How does an antibody hold a surface where acids and bases lie side by side, with small nonpolar patches between them? Every polar group it covers gives up water and needs a suitable partner in return. That is the problem posed by this site of strands and loops on YigI, a medium/long-chain acyl-CoA thioesterase from Rhodospirillaceae.

The target sequence: MTEPLNKDQVQTLLDDSPYIGFMNLEVVSMDLDKDEIVIKMPMRPEFERRVGTGQYHGGAIAALIDIAGDYALVMKVGGGVPTINFRVDFLRPGTNTSLTATATTRRLGRSVAVVDIDVHDDQGKLCAVGRGTYSPNVG

The starting antibody Fv: VH: EVQLVESGGGLVQPGGSLRLSCAASGFTFSRSAMTWVRQAPGKGLEWVSYIALPRDDAYYADSVKGRFTISRDNSKNTLYLQMNSLRAEDTAVYYCARNRLDGSPDGSQVWGQGTLVTVSS VL: DIQMTQSPSSLSASVGDRVTITCQASQDIGDDLNWYQQKPGKAPKLLIYDADSLETGVPSRFSGSGSGTDFTFTISSLQPEDIATYYCQQDYGNTFTFGQGTKVEIK

HC and LC mark the binder's heavy and light chains, each numbered sequentially. Every structure here is computed, and every effect on binding is a judgement drawn from the modelled interface, with nothing measured. Each round makes replacements in the template, the best design so far.

In round 1, is the HC P54R + HC D56T + LC D91S version a better binder than the starting template?

Result: No, it is predicted to be a far poorer binder. In the template, HC P54 in CDR-H2 rests against target V28 and K40, while HC D56 has no lasting contact. LC D91 in CDR-L3 forms a salt bridge to target K125. The variant has no dependable pose. An arginine near a lysine and a lost salt bridge could both hurt, but this round cannot separate them.

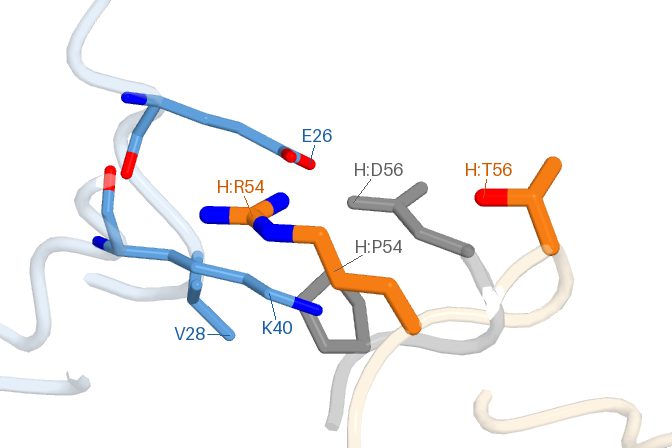
HC P54R + HC D56T laid onto the template pose near target E26, V28 and K40, with old side chains gray, new ones orange and target residues blue. Here and below, any dashes link polar atoms that lie close in one sampled model; only those that persist from model to model count as bonds in the text.

If the LC F96R variant of round 2 were made, would it lose grip on the target?

Result: Yes, its grip is expected to loosen. LC F96 in CDR-L3 lies against target Q123, and with arginine there the binder's placement becomes uncertain. In this template, a flexible, charged side chain may be a poor substitute for the ring's packing.

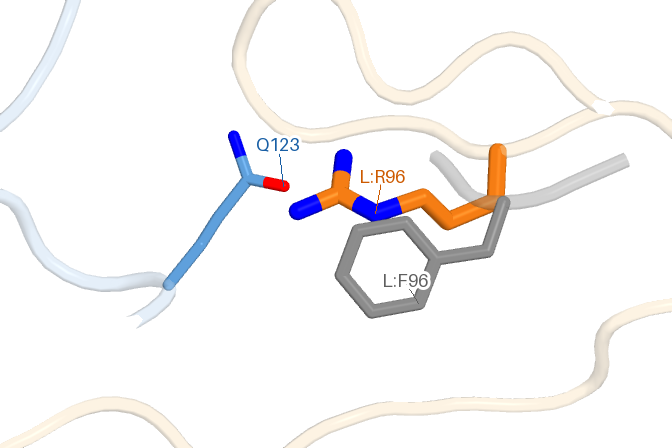
LC F96R beside target Q123.

In round 3, how does HC L53F + HC P54L + HC Q109E alter the way the binder recognises the target?

Result: Predicted recognition worsens greatly. HC L53 in CDR-H2 has a backbone hydrogen bond to target K40, and HC P54 touches target V28 and K40. HC Q109 in CDR-H3 has no regular partner. The variant cannot be placed reliably. Removing proline may relax the loop's shape, though no single replacement can be blamed.

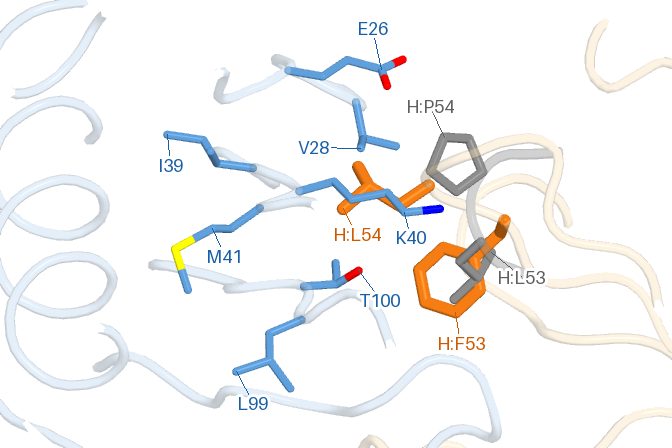
HC L53F + HC P54L laid onto the template pose near target V28, K40 and T100.

Does round 4, HC A33G + HC D102Y + LC D32W, bring a gain in affinity?

Result: No, computed affinity falls steeply. HC D102 in CDR-H3 makes backbone hydrogen bonds with target H120 and G124, and LC D32 in CDR-L1 pairs with target R92 and K125. HC A33 in CDR-H1 only grazes target D122 and Q123. No clear pose emerges, but trading acids for bulky aromatics beside a basic patch plausibly spoils both charge pairing and fit.

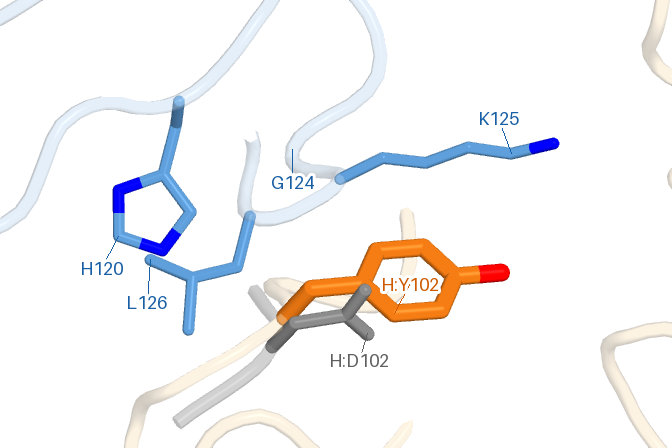
HC D102Y laid onto the template pose near target H120, G124, K125 and L126.

In round 5, does binding get worse or better with LC D91S alone?

Result: Much worse, the prediction says. The aspartate has a backbone hydrogen bond to target Q123 and a salt bridge to target K125. Serine cannot supply the charge, and the pose is no longer well defined. This replacement is thus damaging even without its companions from round 1.

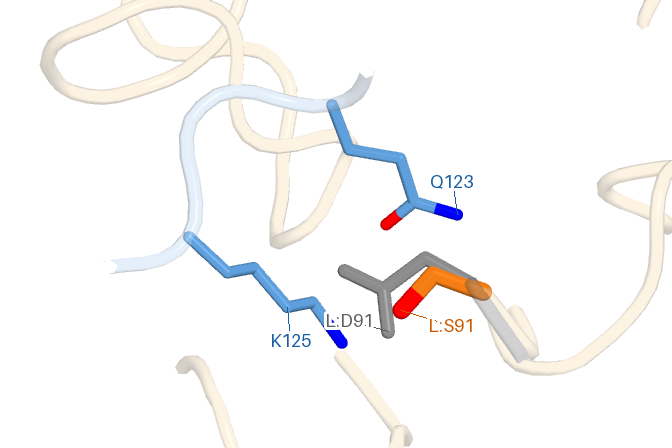
LC D91S laid onto the template pose beside target Q123 and K125.

Is LC D91T, in round 6, an improvement or a regression in binding?

Result: A large predicted regression. Threonine offers a hydroxyl and a methyl group where aspartate meets target K125, and again no settled pose appears. Both neutral replacements fare badly, which suggests that the negative charge matters here.

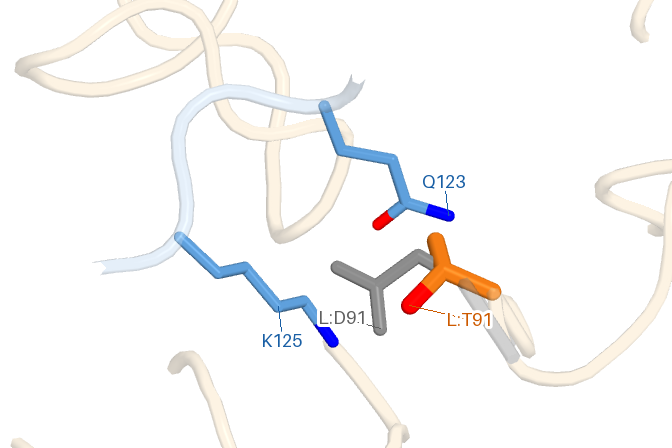
LC D91T laid onto the template pose beside target Q123 and K125.

Does HC L101G make a better binder than the template in round 7?

Result: No, the modelled binder is far poorer. HC L101 in CDR-H3 covers target H120 and G124. Glycine removes the side chain and frees the backbone, either of which could explain why the variant finds no definite position.

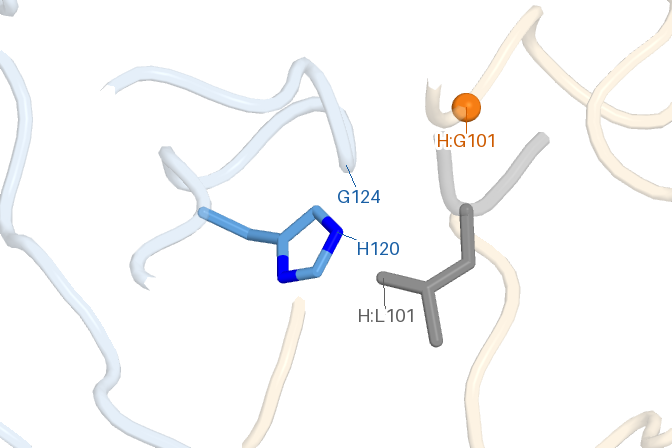
HC L101G beside target H120 and G124.

Would round 8's variant, HC S30V + HC D102S + LC N94I, lose its grip?

Result: Yes, its predicted grip loosens. HC S30 in CDR-H1 merely brushes target V28, as LC N94 in CDR-L3 does target N96 and Q123. HC D102 is more involved, lying along target K125 and L126 besides making its backbone bonds. That makes it a natural suspect, but the replacements come together and the new contacts are uncertain.

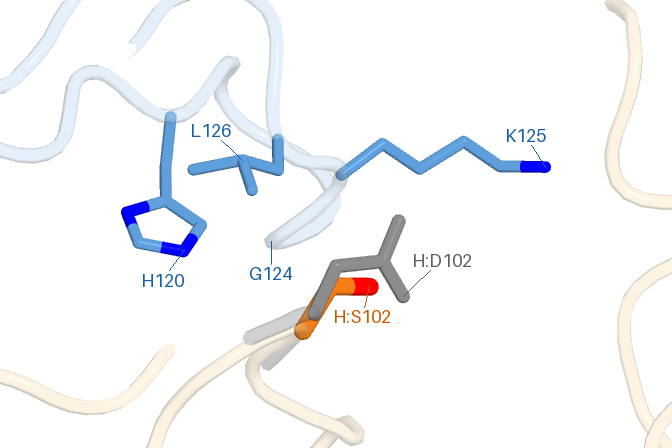
HC D102S among target H120, G124, K125 and L126.

What does HC N99D do to recognition in round 9?

Result: Computed recognition becomes much worse. HC N99 in CDR-H3 only skims target Q123, and the variant lacks a trustworthy pose, so the contacts do not explain a loss this large. Perhaps a charge is costly to bury here. The starting design remains the template.

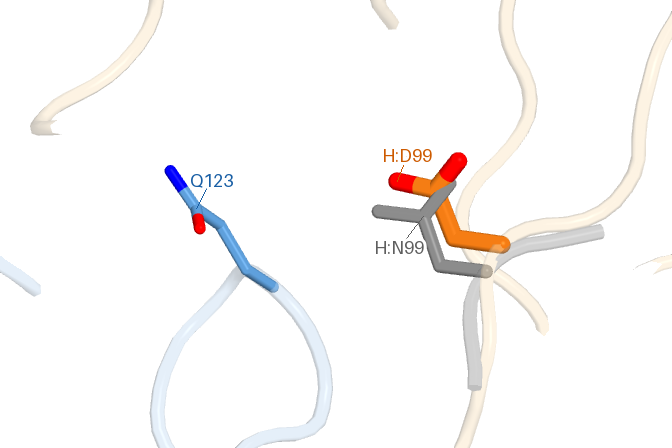
HC N99D beside target Q123.

Is round 10, HC L53F + HC G103R + LC F96R, a gain-of-affinity combination?

Result: Yes, predicted affinity improves greatly, and this variant becomes the template. HC G103 in CDR-H3 scarcely reaches target L126, whereas arginine lies against target L126 and V129 and forms a salt bridge with target D118. HC F53 trades leucine's backbone bond to target K40 for one to target D122, and nestles against target T100 and the loop from D122 to G124. LC R96 hydrogen-bonds to target Q123, where phenylalanine offered packing. Elsewhere, HC Y50 gains a hydrogen bond to target D122, and LC D91 engages target K125 more closely.

Recall that LC F96R loses alone and HC L53F belongs to a losing combination. It is tempting to credit HC G103R, but no variant isolates it, and the replacements may depend on one another.

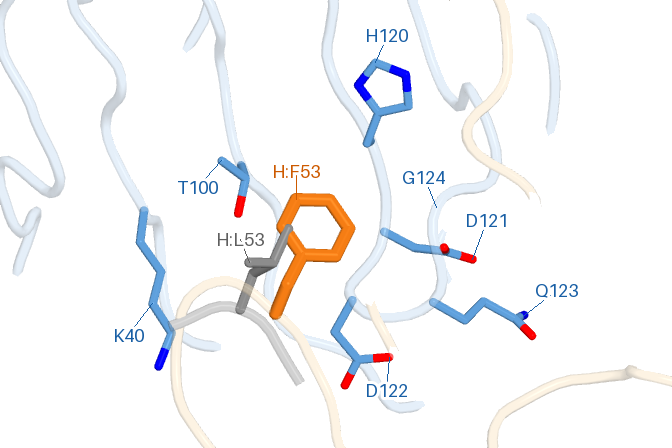
HC L53F with target K40, T100 and the stretch from H120 to G124.

With HC L101F in round 11, does binding get worse or better?

Result: Most likely better, by the prediction, and the replacement is carried forward. Phenylalanine covers target H120 and G124 just as leucine does, and HC F53 now also reaches target H120. A broad, flat ring probably suits a histidine and the exposed backbone of a glycine better than a branched chain does.

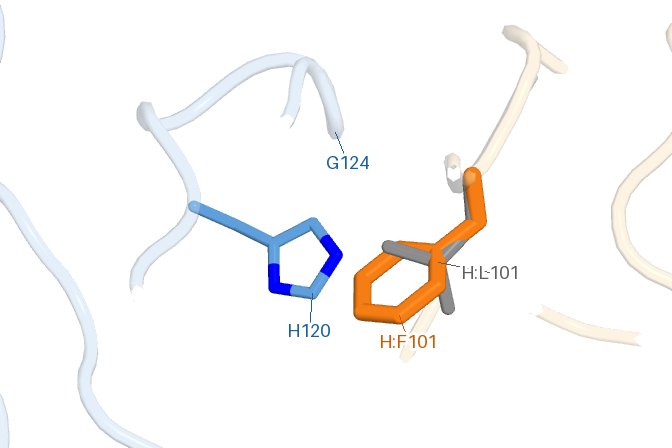
HC L101F beside target H120 and G124.

In round 12, is HC P54F an improvement or a regression over the template?

Result: An improvement in modelled binding, so it joins the template. Proline here touches target V28, K40 and T100, while phenylalanine spreads over target strand residues V28, S29 and V38. HC R55 gains packing against target V28, as do HC Y50 and HC Y59 against target D122. In exchange, HC Y50 and HC F53 lose their hydrogen bonds to target D122, and HC F53 leaves target G124. Covering the valines seems to outweigh those losses, and proline is evidently dispensable in this setting.

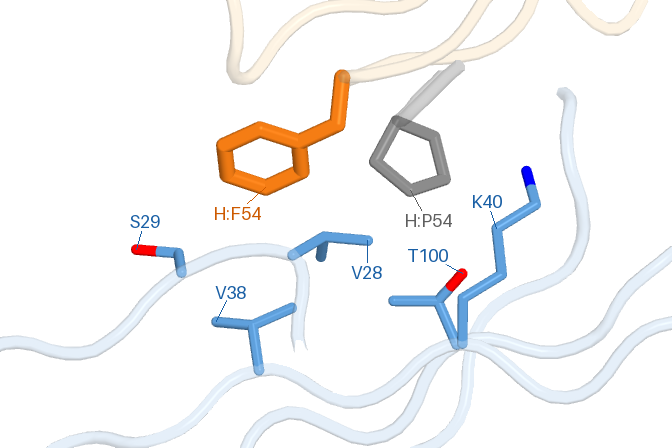
HC P54F with target V28, S29, V38, K40 and T100.

Is the HC F101E version, in round 13, a better binder than the template?

Result: No, it is predicted to be poorer, so phenylalanine stays. Glutamate still touches target H120 and G124, but HC F53 slips from target D122 and HC F54 from target S29. A new hydrogen bond from HC R31 to target S29 does not appear to compensate, nor does separating HC R55 from the like-charged target K7. The patch apparently prefers a nonpolar cover.

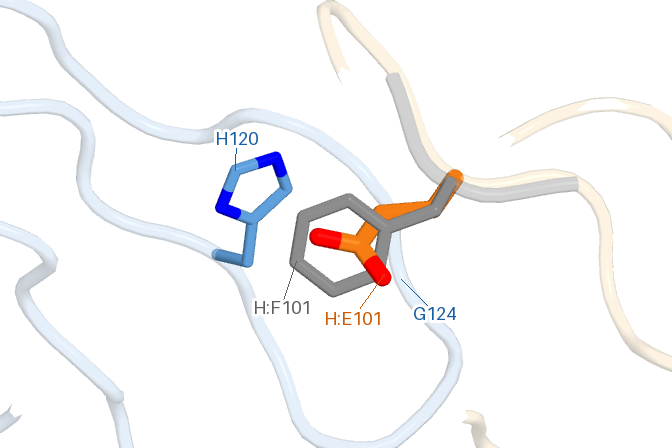
HC F101E beside target H120 and G124.

If LC D32E were made in round 14, would the binder lose grip?

Result: No, its expected grip stays about the same, and the template is kept. Aspartate forms salt bridges with target R92 and K125. The longer glutamate keeps the bridge to the lysine and simply rests against the arginine, apparently a roughly even exchange.

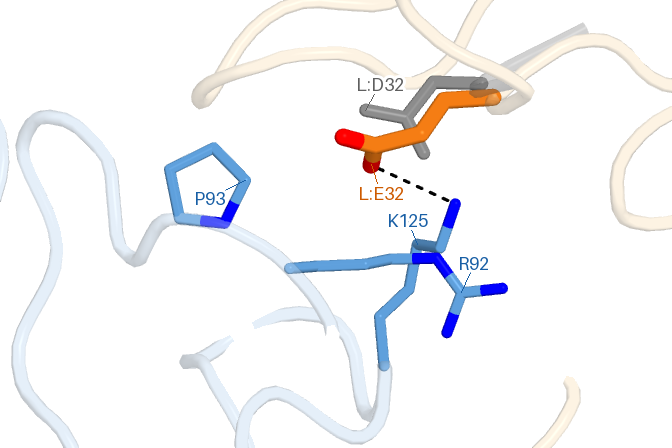
LC D32E with target R92, P93 and K125.

The best design overall comes from round 12. It carries HC L53F + HC P54F + HC L101F + HC G103R + LC F96R and is predicted to bind far better than the start, with a confidently modelled interface.

Its sequence: VH: EVQLVESGGGLVQPGGSLRLSCAASGFTFSRSAMTWVRQAPGKGLEWVSYIAFFRDDAYYADSVKGRFTISRDNSKNTLYLQMNSLRAEDTAVYYCARNRFDRSPDGSQVWGQGTLVTVSS VL: DIQMTQSPSSLSASVGDRVTITCQASQDIGDDLNWYQQKPGKAPKLLIYDADSLETGVPSRFSGSGSGTDFTFTISSLQPEDIATYYCQQDYGNTRTFGQGTKVEIK

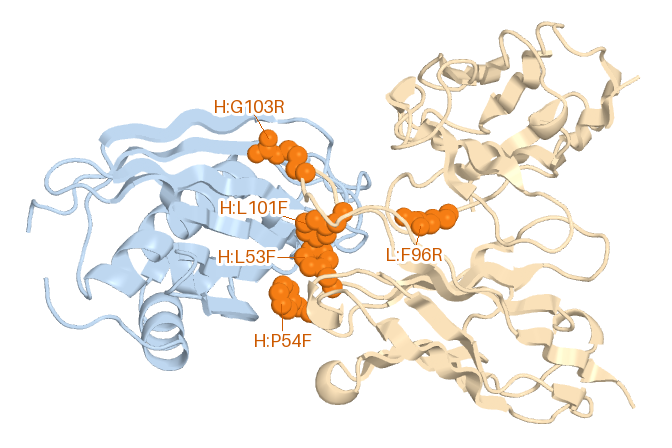
The whole final complex, with the target pale blue, the binder pale orange and side chains that differ from the start as orange spheres.

So what does this target want from a binder? The predictions favor aromatic rings at HC 101, over target H120 and G124, and at HC 54, over target V28 and V38, each supported by a single replacement. As a group, they favor HC F53 against target T100, H120 and D122, HC R103 paired with target D118, and LC R96 bonded to target Q123.

They also favor acids facing target R92 and K125. LC D91 has the clearest support, with LC D32, LC D50 and HC D102 completing the patch, and glutamate serves about equally at LC 32. They argue against small neutral residues at LC 91, glycine or glutamate at HC 101, and arginine at LC 96 on its own. They likewise disfavor aspartate at HC 99, where the final design's asparagine hydrogen-bonds to the backbone of target Q123.